The target is a DUF4258 domain-containing protein from Hyphomicrobiales.

Target sequence: MSNIIPMKAPQPKKLSRQEFKNHVLKLLETGQVKVTAHLRRDHPERAISFRQIEMCLEKGTVQTDPFLNAYGNWQGEIYRHMAGQELIVVAALEWEEQVIVITAFEP

Starting nanobody binder (both chains numbered sequentially): QVQLQESGGGLVQAGGSLRLSCAASGSSLSYYLLTWYRQAPGKQREWVATMASDGIAYYASSVEGRFTLSRDNAKNTVYLQMNSLKPEDTAVYYCNLMRDFKMYWGQGTQVTVSS

The predicted pose of the binder on its target:
């Protein structure tokens, strides 16, 4: 068996909500998630934790049709409702590199 | 304590433009994730645009190409330039600053786009 990793698949020109979610899950599984500096610190008084963001990425539903943003990355919004709390995570895919968490908010 | 004041809303005909401003006091904008949200009566809050401190901006698909987010650090003010306005852009627009998931909100400014 070859130890050489095949080249990454090219970025598709169309991406369904389920395909977007599948790629988010693949990257989340290997810890390939980038947050802005504003989202990195744990703070006991904040309303939304990084764990809540991770759970939304993992178990949430893609709410909008993904689209290619101005940077050439597939972008979407993932929604989760749990225990009386609603959360939306706005995310983009650097194709097969990482999930970029743009922001998160309670709608 | 950070305080935010939105301005620049109003009544405009479809196809027109408005520039919203959000002036911050009590801290530098450069420490925060800068976001505009909007909310129409009876609807959920909708994300419009976000800018990180490094100046990289992201837009909702419904506004990309029509709206532009910018920042003037010397005036400690965020701007949302809204072009090619449509009736579905009618909402109260809220400026938001976030750091470590602590959010500060302005009071909102009404934008009404008539057909």
């Amino acid at each position: 068996m070859s130890n050489i990793i095949p080249m990454k698949a090219p970025q598709p020109k169309k991406l369904s909500r389920q395909e977007f979610k599948n790629h988010v899950l693949k990257l989340l599984e290997t810890g390939q998630v980038k947050v802005t500096a504003h989202l990195r610190r744990d703070h006991p008084e904040r309303a939304i934790s990084f764990r809540q963001i991770e759970m939304c990425l993992e178990k949430g539903t893609v709410q909008t049709d993904p689209f290619l943003n101005a940077y050439g990355n597939w972008q979407g919004e993932i929604y989760r409702h749990m225990a009386g709390q609603e959360l939306i995570v706005v995310a983009a895919l650097e194709w097969e590199e990482q999930v970029i968490v743009i922001t998160a908010f309670e709608p | 304590q950070v305080q935010l004041q939105e301005s620049g809303g109003g009544l405009v005909q479809a196809g027109g433009s408005l520039r919203l401003s959000c002036a911050a006091s009590g801290s530098s904008l450069s420490y925060y994730l800068l976001t505009w949200y909007r909310q129409a009566p009876g609807k959920q809050r909708e994300w419009v645009a976000t800018m990180a401190s490094d100046g990289i901006a992201y837009y909702a698909s419904s506004v990309e190409g029509r709206f532009t987010l910018s920042r003037d650090n010397a005036k400690n003010t965020v701007y949302l330039q809204m072009n090619s306005l449509k009736p579905e852009d009618t909402a109260v627009y809220y400026c938001n600053l976030m750091r470590d998931f602590k959010m500060y909100w302005g009071q909102g400014t009404q934008v009404t786009v008539s057909s």

Every structure and binding outcome here is a computed prediction, and none comes from measurement.

## Trial 1

The binder is altered by Ser30 to Gly, Leu33 to Tyr, Ala52 to Val and Phe101 to Leu. In the starting design, which is the first template, Leu33 rests on target His38, and Phe101 lies against target Leu39, Arg46, Ile48 and Ile53. The predicted grip loosens greatly, and no reliable binding pose emerges. Tyrosine may crowd His38, but the swaps cannot be judged separately.

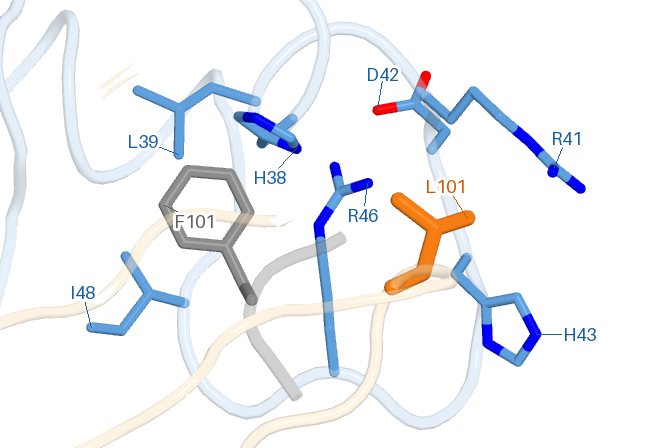
Binder Phe101 to Leu, overlaid on the template's pose, with the old side chain gray, the new one orange, and target residues including Leu39, Arg46 and Ile48 blue. Only one of the repeated predictions is pictured each time, with dashes for its possible hydrogen bonds; the text goes by what most predictions agree on, which may be fewer bonds.

## Trial 2

The binder swaps are Tyr32 to Ile, Ala57 to Thr, Asp100 to Asn and Met103 to Gly. The backbones of Ala57 and Asp100 hydrogen-bond to target Tyr71 and His38, respectively, and Met103 meets target Phe105. The modelled complex appears far less stable than the template, and its arrangement is uncertain. Glycine cannot replace methionine's packing, which may contribute.

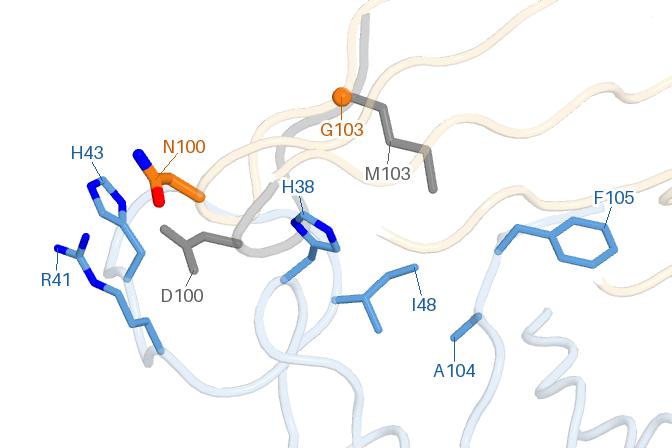
Binder Asp100 to Asn and Met103 to Gly, overlaid on the template's pose, near target His38 and Phe105.

## Trial 3

This trial changes binder Leu33 to Met, Ser53 to Gly and Tyr59 to Leu. Leu33 and Ser53 both contact target His38, while the Tyr59 backbone hydrogen-bonds to target Gln75. The model says the swaps weaken the interface severely, and it cannot place the binder reliably. Disturbing both neighbours of His38 is one possible cause.

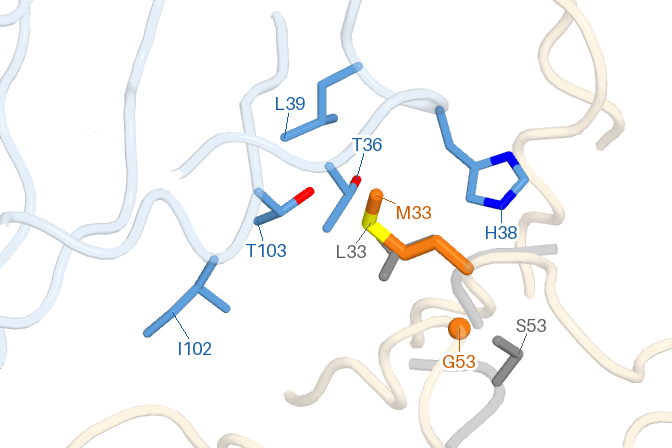
Binder Leu33 to Met and Ser53 to Gly, near target Thr36, His38 and Ile102.

## Trial 4

The binder takes Leu33 to Tyr, Ile56 to Leu, Tyr58 to Ala and Lys102 to Met. Leu33 touches target His38, Ile56 and Tyr58 share target Tyr71, and Tyr58 also reaches target Ile102. This variant is predicted to bind far worse, with no dependable pose. Removing the Tyr58 ring plausibly leaves a hydrophobic patch uncovered.

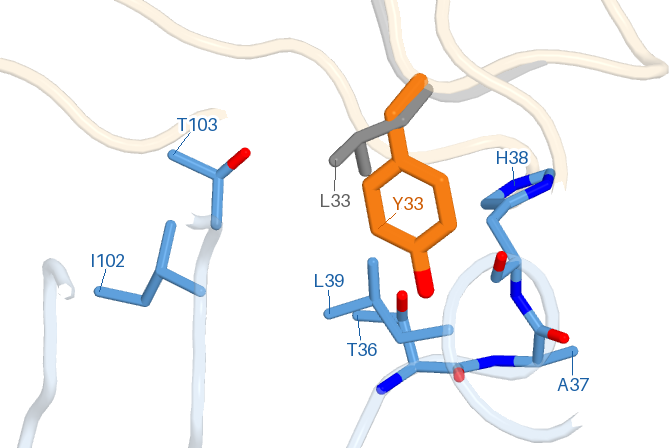
Binder Leu33 to Tyr, overlaid on the template's pose, near target Ala37 and His38.

## Trial 5

The swaps are binder Leu33 to Val and Met103 to Gln, replacing side chains that lie on target His38 and Phe105, respectively. Predicted binding is up, and the variant becomes the template. Val33 sits against target Ala37, Gln103 grazes target Ile48, and binder Asp100 gains contact with target Arg40. The shorter valine may allow a closer fit, although either swap could be responsible.

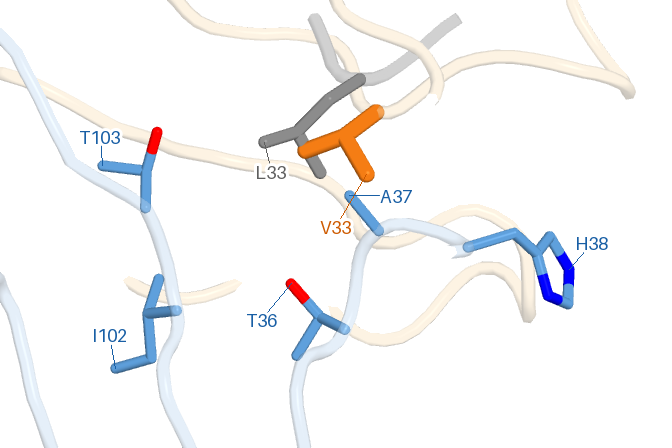
Binder Leu33 to Val, near target Thr36, Ala37 and His38.

## Trial 6

The binder is altered by Ser53 to Pro, Asp100 to Glu and Phe101 to Tyr. Ser53 skims target His38, Asp100 hydrogen-bonds to target His38 and Arg40, and Phe101 lies among target Leu39, Arg46, Ile48 and Ile53. The predicted grip stays about as it was, and the template is retained. Glu100 loses the hydrogen bonds, while Tyr101 moves to target Asp42 and His43. These new contacts may offset the losses.

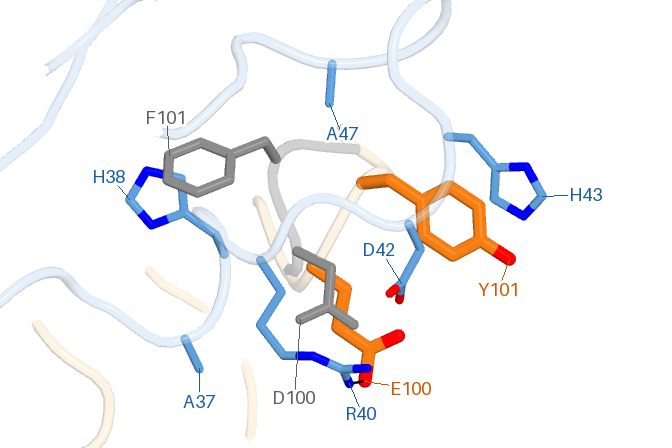
Binder Phe101 to Tyr and Asp100 to Glu, with the template overlaid on the new pose, near target Arg40, Asp42 and His43.

## Trial 7

The binder swaps are Val33 to Ile, Ile56 to Leu, Tyr58 to Trp and Asp100 to Gly. Together, the old residues contact target Ala37, His38, Arg40, Tyr71 and Ile102. The computed complex appears much less stable than the template and has no well-defined geometry. Tryptophan may be too large for the space beside target Tyr71 and Ile102.

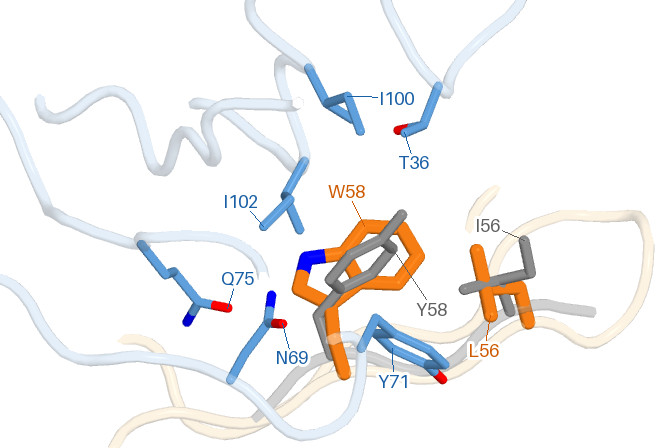
Binder Tyr58 to Trp and Ile56 to Leu, overlaid on the template's pose, near target Tyr71 and Ile102.

## Trial 8

This trial changes binder Tyr31 to Phe, Ala57 to Val and Phe101 to His. Tyr31 has no lasting contact, the Ala57 backbone bonds to target Tyr71, and Phe101 lies around target Leu39 and Ile48. The model says the swaps strengthen the interface, and all are carried forward. Phe31 remains free, Val57 keeps the backbone bond, and His101 rests on target His43. A smaller, polar ring may suit this charge-rich loop, though its effect is not isolated.

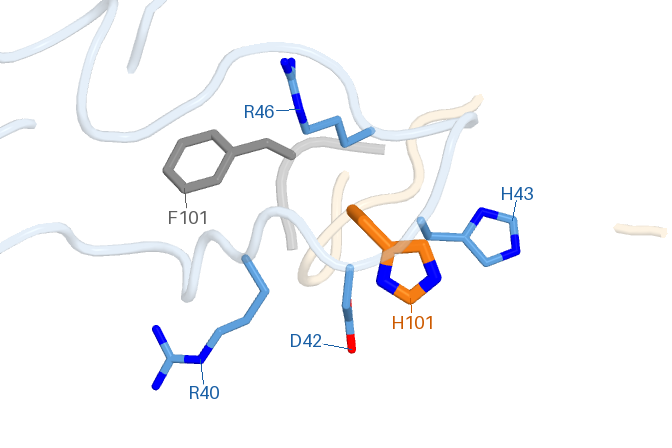
Binder Phe101 to His, with the template overlaid on the new pose, near target Asp42, His43 and Arg46.

## Trial 9

The binder takes Tyr32 to Lys and Gly55 to Asp, at positions without persistent target contacts. The variant is predicted to bind worse and is dropped. Neither new residue engages the target, although binder Trp47 gains contact with target Ile102. The contacts do not explain the decline.

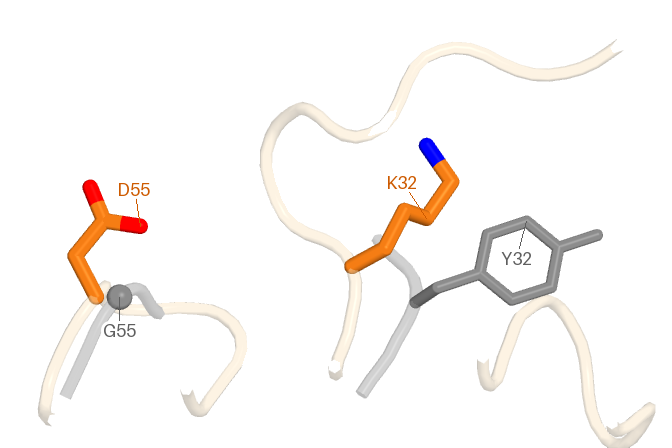
Binder Tyr32 to Lys and Gly55 to Asp, with no target residue near enough to draw.

## Trial 10

The swaps are binder Ser53 to Gln, Tyr58 to Ser and Asp100 to His. Tyr58 covers target Tyr71 and Ile102, whereas Ser53 and Asp100 only brush target Thr36 and His38, respectively. Predicted binding is sharply down, and the pose is unresolved. A small, polar serine probably cannot supply the packing of the Tyr58 ring.

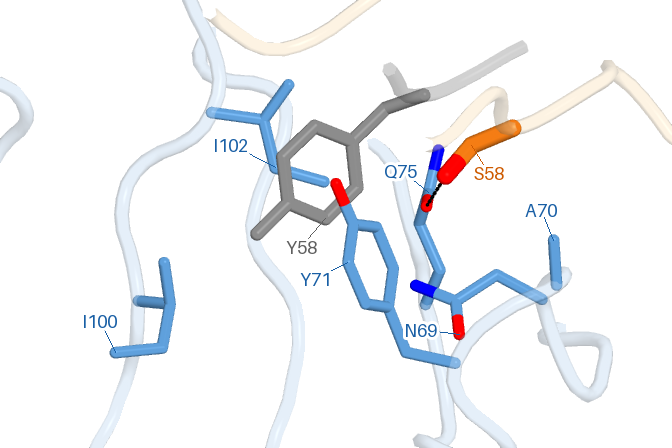
Binder Tyr58 to Ser, near target Tyr71 and Ile102.

## Trial 11

The binder is altered by Thr50 to Phe, Tyr58 to Trp, Tyr59 to Asn and Met98 to Phe. Thr50 and Tyr58 share target Ile102, the Tyr59 backbone bonds to target Gln75, and Met98 has no regular target partner. The predicted grip loosens greatly, leaving no trustworthy pose. Enlarging both neighbours of Ile102 may overfill that site.

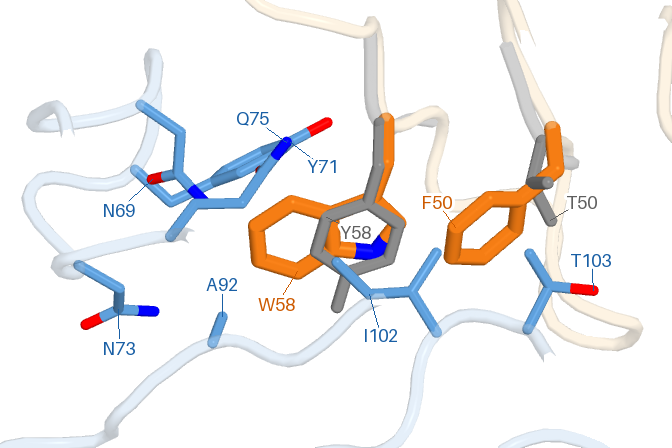
Binder Tyr58 to Trp and Thr50 to Phe, overlaid on the template's pose, near target Tyr71 and Ile102.

## Trial 12

The binder swaps are Thr50 to Leu, Tyr58 to Phe, Asp100 to Asn and His101 to Tyr. Thr50 and Tyr58 meet target Ile102, Asp100 grazes target His38, and His101 touches target His43. The modelled complex appears far less stable than the template, with its pose in doubt. Bulk at position 50, the missing Tyr58 hydroxyl or the lost Asp100 charge could each matter.

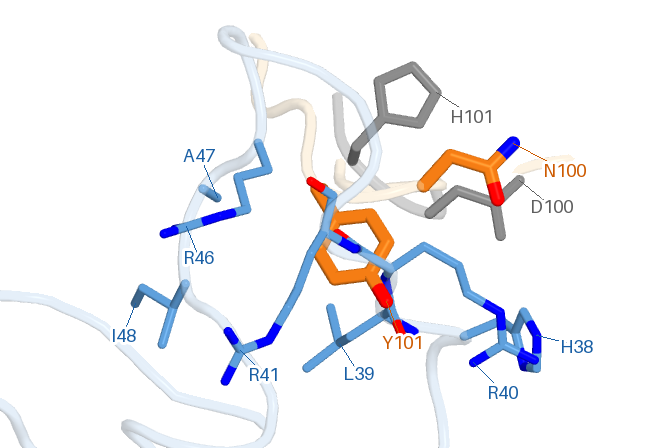
Binder His101 to Tyr and Asp100 to Asn, overlaid on the template's pose, near target His38, Arg40 and Arg46.

## Trial 13

This trial changes binder Val33 to Leu, Val57 to Thr, Asp100 to Gly and Gln103 to Phe. The valines contact target Ala37 and Tyr71, respectively, while Asp100 and Gln103 skim target His38 and Ala47. The model says the swaps weaken the interface severely. Leu33 leaves Ala37 and Phe103 finds no stable partner, though Thr57 keeps its backbone bond. These losses apparently outweigh a Gly100 backbone bond to target His38 and new packing by binder Met98 and Arg99.

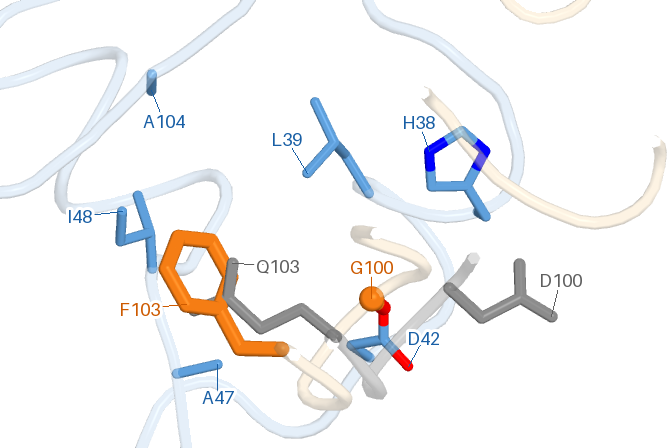
Binder Asp100 to Gly and Gln103 to Phe, near target His38, Ala47 and Ile48.

## Trial 14

The binder takes Val33 to Ala, Thr35 to Met and Tyr59 to Ser. Val33 rests on target Ala37, Thr35 brushes target Thr103, and the Tyr59 backbone bonds to target Gln75. The variant is expected to bind far worse and cannot be placed with confidence. Alanine may fall short of Ala37, and the Tyr59 ring may be needed to position its own backbone.

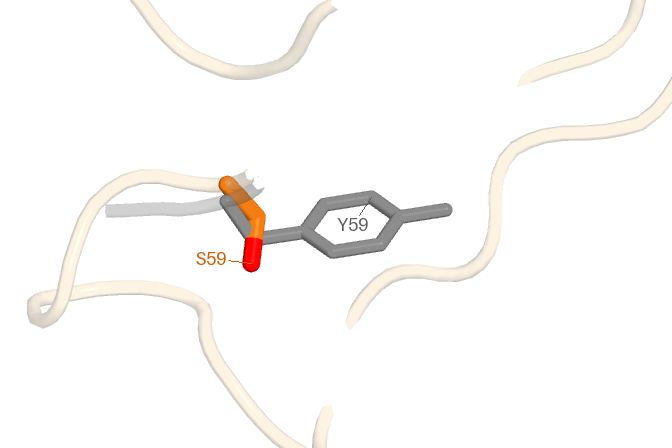
Binder Tyr59 to Ser, with no target residue near enough to draw.

## Trial 15

The swaps are binder Tyr32 to Lys, Thr50 to Ser, Ser53 to Ala and His101 to Gly. Tyr32 is unengaged, Thr50 meets target Ile102, Ser53 grazes target Thr36, and His101 touches target His43. Predicted binding is up, and this variant becomes the template.

Ala53 settles against target Thr36 and Ala37, and Gly101 forms a backbone-to-backbone hydrogen bond with target Ile48. Ser50 makes only light contact, and Lys32 stays free. Binder Asp100 gains a bond to target His38, Gln103 packs against target Ile48, and Gln44 switches from target Glu86 to Gln63, while Trp47 loses target Thr103. The smaller side chains may jointly let the backbones approach.

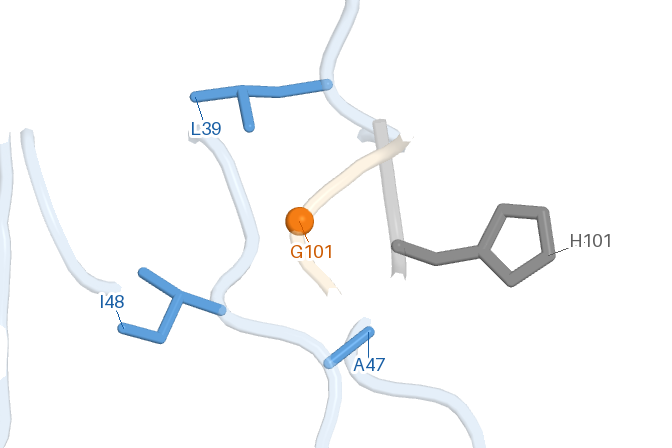
Binder His101 to Gly, with the previous template overlaid on the new pose, near target Leu39, Ala47 and Ile48.

## Trial 16

The binder is altered by Ala52 to Ser, Val57 to Gly, Tyr58 to Pro and Gly101 to Glu. Ala52 touches target Thr36, Val57 and Tyr58 engage target Tyr71, and Gly101 bonds to target Ile48. The predicted grip loosens greatly, and no clear pose remains. Proline may distort the binder strand facing Tyr71, and glutamate may obstruct the approach to Ile48.

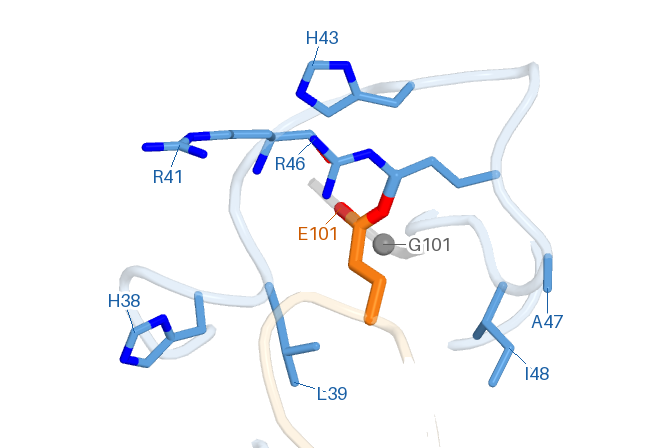
Binder Gly101 to Glu, near target Arg46, Ala47 and Ile48.

## Trial 17

The binder swaps are Ala53 to Gln and Gly101 to Ile. Ala53 lies on target Thr36 and Ala37, and Gly101 bonds to the backbone of target Ile48. The computed complex appears far less stable than the template. Gln53 disengages, and Ile101 shifts to target Pro44 and Glu45. Binder Ala52 loses target Thr36 and Asp100 loses its bond to target His38, although Lys32 gains target Ala37. The added bulk probably undoes the close fit.

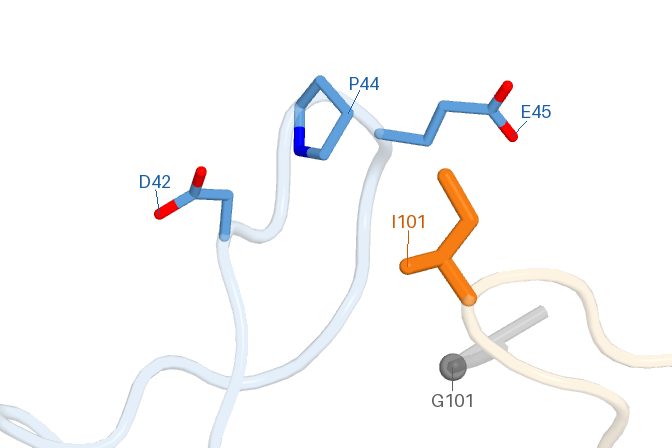
Binder Gly101 to Ile, with the template overlaid on the new pose, near target Asp42, Pro44 and Glu45.

## Final design and target preferences

The best design comes from trial 15 and is predicted to bind far better than the start, with a confidently modelled interface. It differs by Phe31, Lys32, Val33, Ser50, Ala53, Val57, Gly101 and Gln103.

Final sequence: QVQLQESGGGLVQAGGSLRLSCAASGSSLSFKVLTWYRQAPGKQREWVASMAADGIVYYASSVEGRFTLSRDNAKNTVYLQMNSLKPEDTAVYYCNLMRDGKQYWGQGTQVTVSS

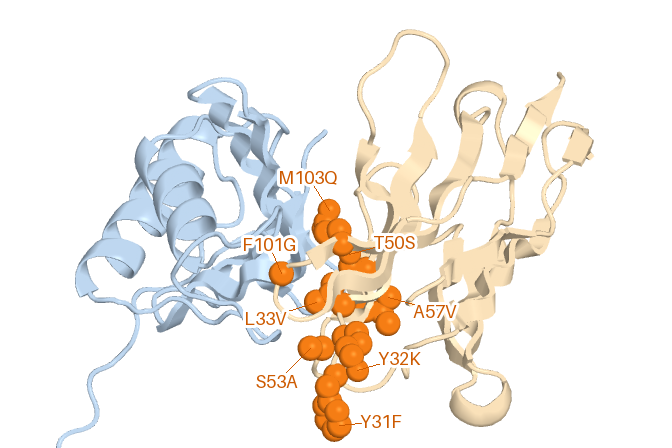
The final complex, with the target pale blue, the binder pale orange and side chains changed from the start as orange spheres.

Because every trial combines swaps, preferences at single positions are inferences. The predictions favor binder Ile56 and Tyr58 on target Tyr71, with Tyr58 also covering target Ile102, supported by backbone bonds from Val57 and Tyr59. The binder framework, never varied, carries much of the interface: Tyr37 and Trp47 cover target Phe105, and Gln44 and Arg45 meet target Pro107.

Facing target Thr36 and Ala37, the predictions favor compact nonpolar side chains at binder Val33, Ala52 and Ala53, beside a salt bridge from Asp54 to target Lys34. In the binder's CDR3 loop, they favor an acidic residue at 100 near target His38, glycine at 101 to bond with target Ile48, and glutamine at 103 to reach the backbone of target Ala104.

The binder changes to avoid are bulk at position 50, glutamine at 53, a large side chain in place of Gly101, loss of the charge at 100, and replacement of Val33, Tyr58 or Tyr59. Each appears only in variants predicted to bind far worse than their template.